# Reading a nanobody's interface with Elongin-B

The target is Elongin-B: MDVFLMIRRHKTTIFTDAKESTTVYELKRIVEGILKRAPEDQRLYKDDLLLNDSKTLGDCGFTNQTARPQAPATVGLAFRLSDDSFEQLRIEPFSSPPELPDVMKPQDSGSTANEQAVQ

Our starting binder is a nanobody: EVQLVESGGGVVQPGGSLRLSCAASGFTVSENFMYWYRQAAGIERELIAAIMKAGITQYVDSVKGRFTISRDNSENTMYLQMNSLRAEDTGLYYCATLIRLSSDRYDLYWGQGTLVTVSS

Folding the sequences together gives this model.
Amino acid sequence: MDVFLMIRRHKTTIFTDAKESTTVYELKRIVEGILKRAPEDQRLYKDDLLLNDSKTLGDCGFTNQTARPQAPATVGLAFRLSDDSFEQLRIEPFSSPPELPDVMKPQDSGSTANEQAVQ
Amino acid sequence: EVQLVESGGGVVQPGGSLRLSCAASGFTVSENFMYWYRQAAGIERELIAAIMKAGITQYVDSVKGRFTISRDNSENTMYLQMNSLRAEDTGLYYCATLIRLSSDRYDLYWGQGTLVTVSS
Repeated sequence: MDVFLMIRRHKTTIFTDAKESTTVYELKRIVEGILKRAPEDQRLYKDDLLLNDSKTLGDCGFTNQTARPQAPATVGLAFRLSDDSFEQLRIEPFSSPPELPDVMKPQDSGSTANEQAVQ
Repeated sequence: EVQLVESGGGVVQPGGSLRLSCAASGFTVSENFMYWYRQAAGIERELIAAIMKAGITQYVDSVKGRFTISRDNSENTMYLQMNSLRAEDTGLYYCATLIRLSSDRYDLYWGQGTLVTVSS
């Protein structure tokens, strides 16, 4: 069964489809192909739940019914900052109408000191 | 060999329109994710539009309603129709595709880019 996803981090969005049988690790390989960060430097999330590499997307709750072409499910992405730490999960909110999921660059909201809320 | 060749860039006044083309070879457009990115001077490339294998389209908010991504599978070509252009749309426009090289390996391939200048 096909699942349709938005993988989102800060201002970055990746649109992809996969299978319910696709593992979280394979999804990290897709991210690596686009963003050039190795899987061990990535964390993927469903909502606030950290996803385990060995689980399938279906096991994580991504199904043909919940991750649809017209309403892709969101996968949160965070990158490693150092050997011992990852950044906090942060996804810039959409400013477009809510009816279809959309890739968006958040509007700048202020100075560089408040960068995470922009784009 | 995977190749992407953008064309259709040029100089246009604000409020004008351009249609960009991305001619693809070495892979099938309808079987792969296709993307448009743009890069303004001194800024990272940013995704602006995507068309999925199923034909689902997605846009970033700053271009939604003004830009339309499409493809012609018989010509193995992707398009970007850009309307109501603004000065901030100036930049180098790239098409890109994500190719699966093996069971565990994916790579993003880029074209050379086509320059869009919205002046005045």

Residues are numbered sequentially along each chain, without an antibody numbering scheme. The structures and binding effects we discuss are all computed, not measured, and may be mistaken.

The site has two main parts. A target strand carrying F15, T16 and D17, with P69 on a nearby loop, meets the binder's CDR1, CDR2 and framework. A target helix carrying R29, I30, G33 and I34, followed by K36, meets CDR3. Each round mutates the best binder so far, which we call the parent sequence.

## The strand and the helix

We begin with M to T at position 52 and L to F at position 108. Computed against the parent sequence, the pair is strongly negative for binding. In the parent, M52 rests on the target's F15, while L108 covers target I34 and shares a backbone hydrogen bond with target G33. The variant cannot be placed reliably, and we cannot tell which mutation is responsible.

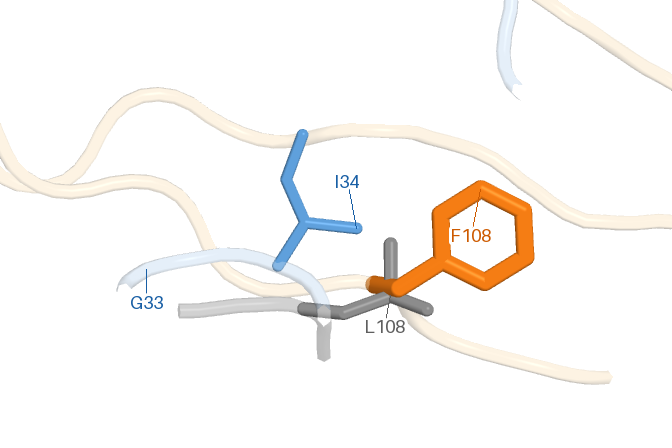
L to F at binder position 108 near target G33 and I34, with the old side chain gray, the new one orange and target residues blue. The close-ups each come from a single predicted structure, whose polar contacts are dashed; the text follows the consensus of the predictions, so the two can differ.

## CDR2 around the target's F15

Next come A to G at position 50 and I to R at position 56. Predicted affinity is compromised. The parent's A50 touches target F15, and its I56 touches target P69. Removing a methyl group and adding a charge could each weaken a nonpolar contact, but without a dependable model of this complex, that remains a guess.

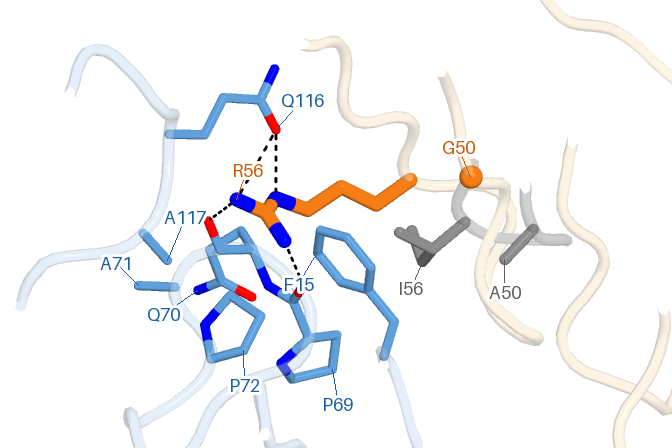
A to G at position 50 and I to R at position 56, with target F15, P69 and P72.

With K to R at position 53 and I to Y at position 56, the binder is predicted to outbind its parent. Arginine keeps the salt bridge that lysine makes with target D17. Tyrosine keeps the contact with target P69 and, as the pose adjusts, also reaches target F4. The broader ring plausibly helps, though the round cannot separate the two mutations. Both enter the parent sequence.

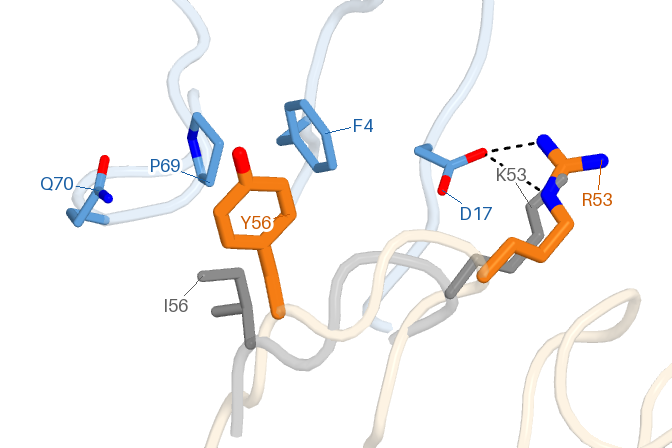
K to R at position 53 and I to Y at position 56, with target F4, D17 and P69.

Now take A to M at position 50, which computes as strongly negative for binding. Either side chain contacts target F15, but with methionine the binder moves: its Q58 leaves target P72, and its D61 leaves target F94. There seems to be too little room here for a long side chain.

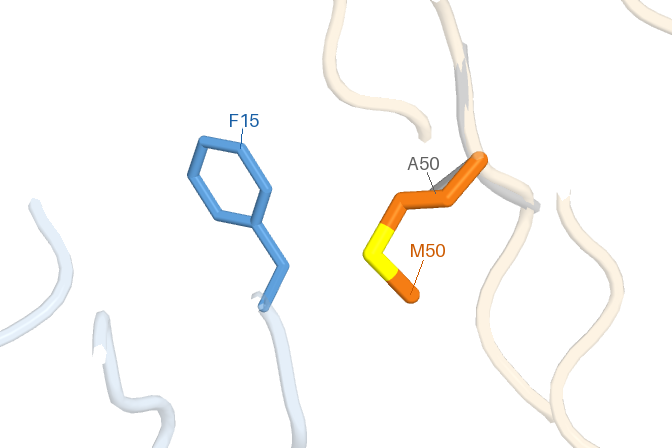
A to M at position 50 beside target F15, with the old binder laid onto the new pose.

For M to K at position 52, predicted affinity is severely compromised. The parent's methionine now lies against target F4, F15 and T16, whereas the lysine variant finds no convincing placement. The two side chains are similar in length, so the likely problem is burying a charge beside aromatic rings.

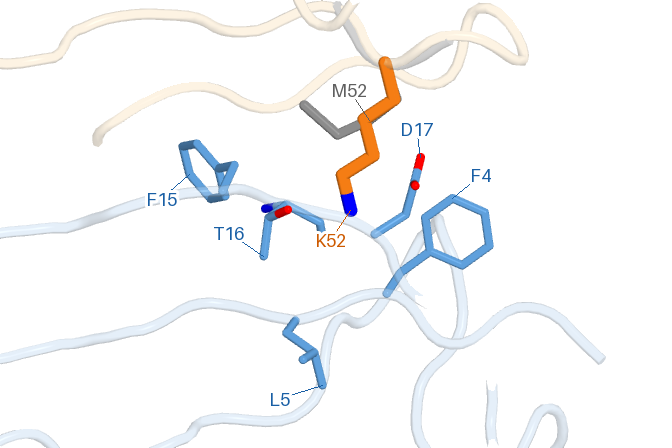
M to K at position 52 near target F4, F15 and T16, with the variant laid onto the parent's pose.

With Q to K at position 58, the binder is expected to underperform its parent. Both residues contact target F15 and P72 and hydrogen-bond to the backbone of target P69. Lysine adds a bond to the backbone of target Q70, but the pose changes and binder M52 loses target T16. An extra hydrogen bond need not pay for a disturbance nearby.

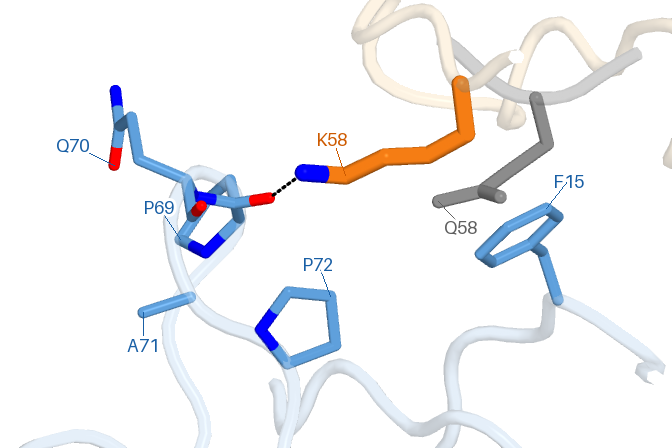
Q to K at position 58, with target F15, P69, Q70 and P72.

## The nonpolar patches at target I34 and F15

We turn to L to I at position 108. Computed against the parent sequence, it is positive for binding, and we carry it forward. The backbone bond to target G33 and the contact with target I34 both persist in a shifted pose. Isoleucine branches closer to the backbone and may suit the local conformation, but the contacts alone do not explain the gain.

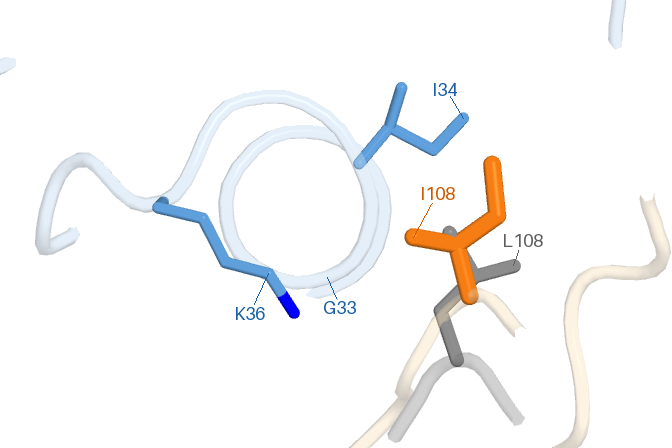
L to I at position 108, with target G33, I34 and K36.

For M to F at position 52 together with L to I at position 98, predicted affinity is reduced. In the current parent, M52 touches target F15 and T16. Phenylalanine adds target F4, and binder Q58 gains a bond to the backbone of target Q70. Meanwhile, binder position 98 keeps target I34 but loses G33. Either mutation could carry the cost.

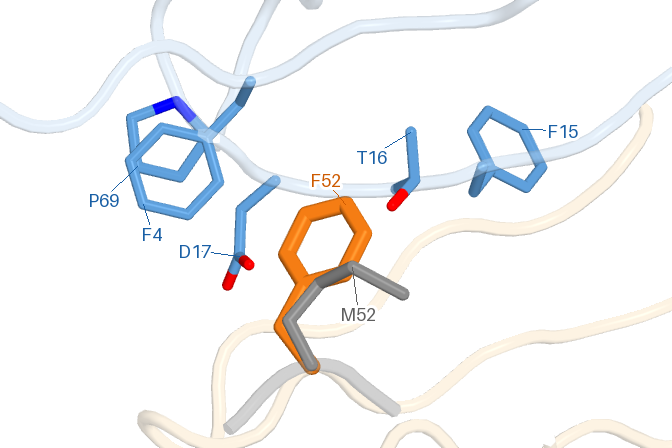
M to F at position 52, with target F4, F15 and T16.

With M to H at position 52 and L to M at position 98, the binder is predicted to fall far short of its parent. Histidine trades target F15 and T16 for F4 and D17, hydrogen-bonding to the latter. Binder M98 reaches target I30 as well as G33 and I34, and binder F33 picks up target F15. Perhaps a polar ring is a poor substitute for methionine, although its effect is not isolated.

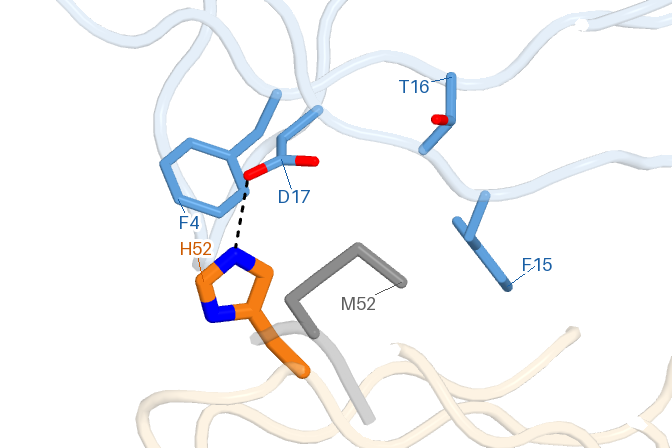
M to H at position 52, with target F4, F15, T16 and D17.

The next round pairs L to D at position 98 with D to R at position 107. The computed effect on binding is strongly negative. The parent's L98 sits against target G33 and I34, and its D107 forms a salt bridge with target K36. No trustworthy pose emerges for the variant, but chemistry suggests two problems: an acid on a nonpolar patch, and a positive charge facing another.

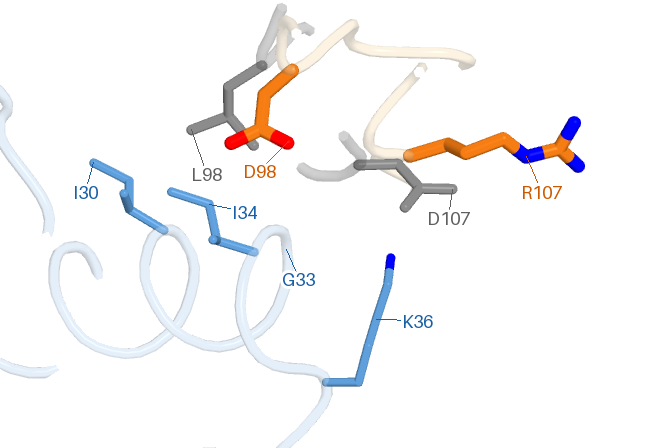
L to D at position 98 and D to R at position 107 near target G33, I34 and K36, with the variant laid onto the parent's pose.

## CDR1 beside the strand

For F to V at position 33, predicted affinity is greatly improved. Phenylalanine lies against target T16 and D17, while valine only grazes target F15 and D17. The gains appear elsewhere as the binder resettles: its M52 reaches target D17, the backbone of its R53 hydrogen-bonds to that same residue, and its R100 forms a salt bridge with target E26. The large ring may obstruct this arrangement. V33 joins the parent sequence.

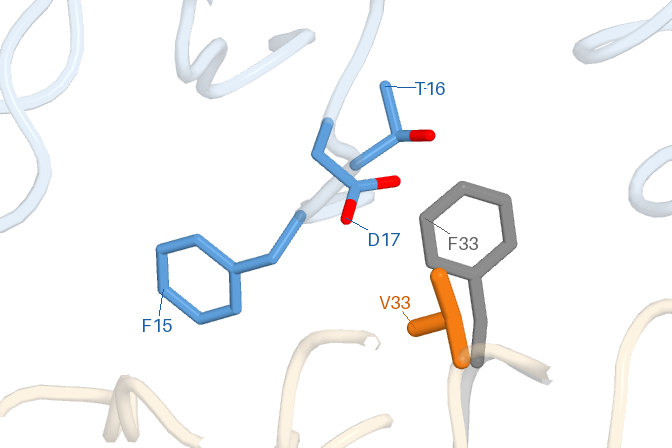
F to V at position 33, with target F15, T16 and D17.

## CDR3 along the helix

With R to Q at position 100 and D to G at position 107, the binder is modelled as weaker than its parent. The salt bridges to target E26 and K36 disappear, leaving glutamine just brushing target E26 and glycine just brushing target G33. The binder also moves, and its L98 loses target G33. Lost charge pairing is a reasonable explanation, though we cannot apportion it.

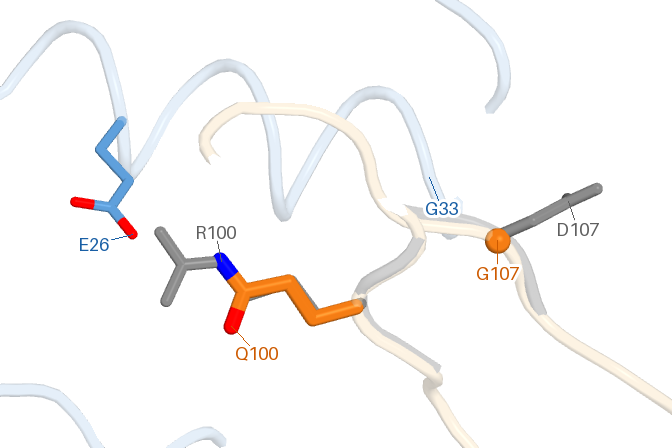
R to Q at position 100 and D to G at position 107 near target E26 and G33, with the old binder laid onto the new pose.

Next, I to Q at position 108 computes as negative for binding. Glutamine retains the backbone bond to target G33 and the contact with target I34, and in the altered pose binder L98 even gains target I30. The contacts offer no clear cause, but a polar amide is probably a poorer partner for the target's isoleucine.

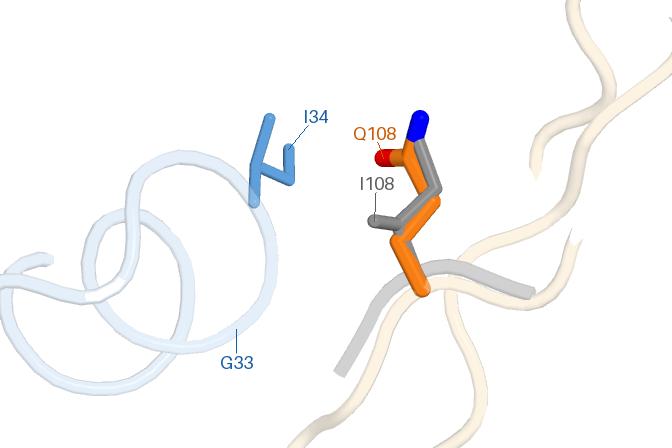
I to Q at position 108 near target G33 and I34, with the old binder laid onto the new pose.

## Facing the target's F15

For A to Y at position 50, predicted affinity is severely compromised. Tyrosine still meets target F15, but the binder is displaced: its L47 loses target T13, and its M52 loses target F15 and T16. As with methionine at position 50, added bulk seems to pry the neighbours away.

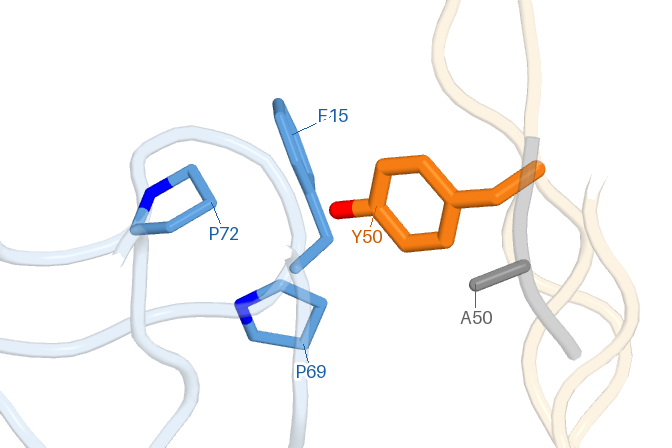
A to Y at position 50, with target F15, P69 and P72.

## Charged residues around the helix

With D to Y at position 104, the binder is predicted to roughly match its parent, so we keep aspartate. In the parent, that residue hardly reaches target R29. Tyrosine lies against target E26 and R29, and its backbone hydrogen-bonds to the latter. These additional contacts bring no evident benefit.

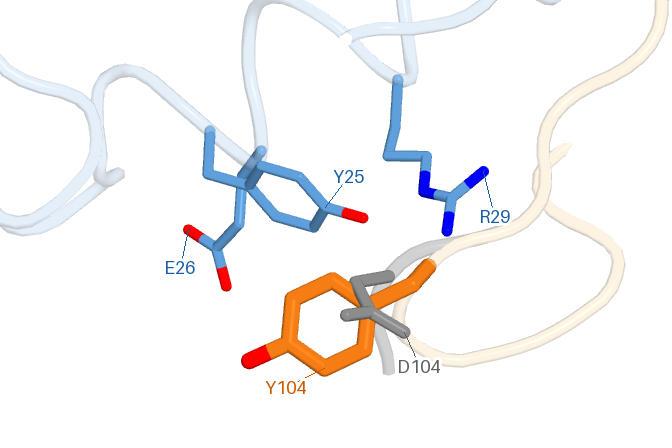
D to Y at position 104, with target Y25, E26 and R29.

Computed against the parent sequence, D to H at position 107 is essentially flat for binding, and the parent stays. The pose moves, and the salt bridge with target K36 becomes a hydrogen bond. This suggests that a suitable polar partner can serve that lysine without a negative charge.

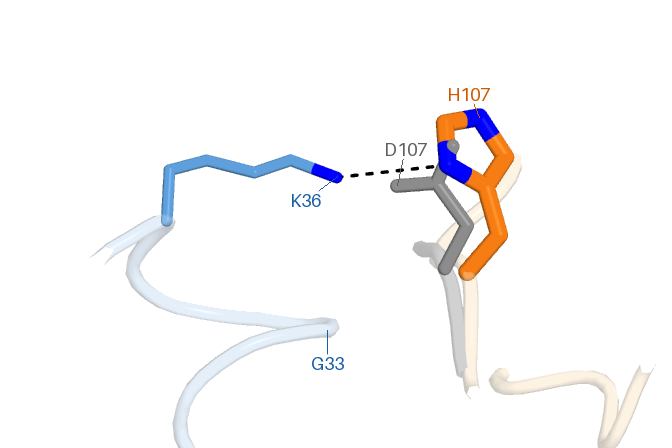
D to H at position 107, with target G33 and K36.

## The whole interface

The best design carries F to V at position 33, K to R at position 53, I to Y at position 56 and L to I at position 108. Its predicted binding is far better than that of the starting nanobody, and its interface is modelled with confidence.

Here is its sequence: EVQLVESGGGVVQPGGSLRLSCAASGFTVSENVMYWYRQAAGIERELIAAIMRAGYTQYVDSVKGRFTISRDNSENTMYLQMNSLRAEDTGLYYCATLIRLSSDRYDIYWGQGTLVTVSS

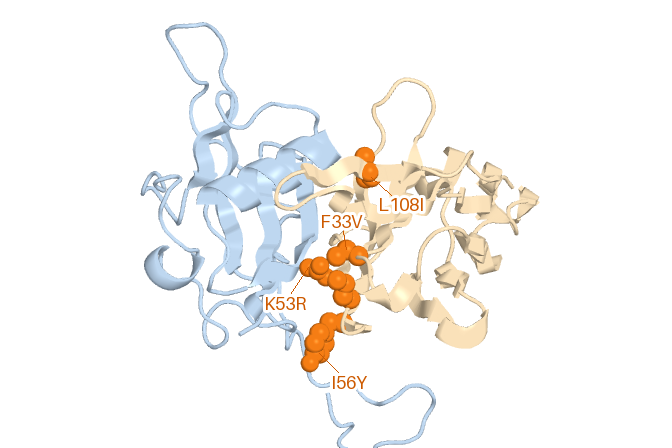
The whole final complex, with Elongin-B pale blue, the binder pale orange and the side chains that differ from the start as orange spheres.

So what does Elongin-B want from a binder? Around the target's F15, the predictions favor a close, largely nonpolar fit from binder L47, A50, M52 and Q58, with binder Y35 bonding to the strand's backbone. They favor a compact valine at binder position 33 and, taken as a pair, arginine at 53 for target D17 and tyrosine at 56 for target F4 and P69.

Along the helix, they favor aliphatic side chains against target I34, with leucine at binder position 98 and isoleucine at 108. On either side, binder R100 pairs with target E26, and aspartate or histidine at binder position 107 engages target K36. Binder position 104 accepts aspartate or tyrosine.

The predictions argue against bulk at binder positions 33 and 50, lysine at 52 or 58, glutamine at 108, and giving up both CDR3 salt bridges together. Above all, they favor side chains that let their neighbours fit, even when a larger one would touch more of the target.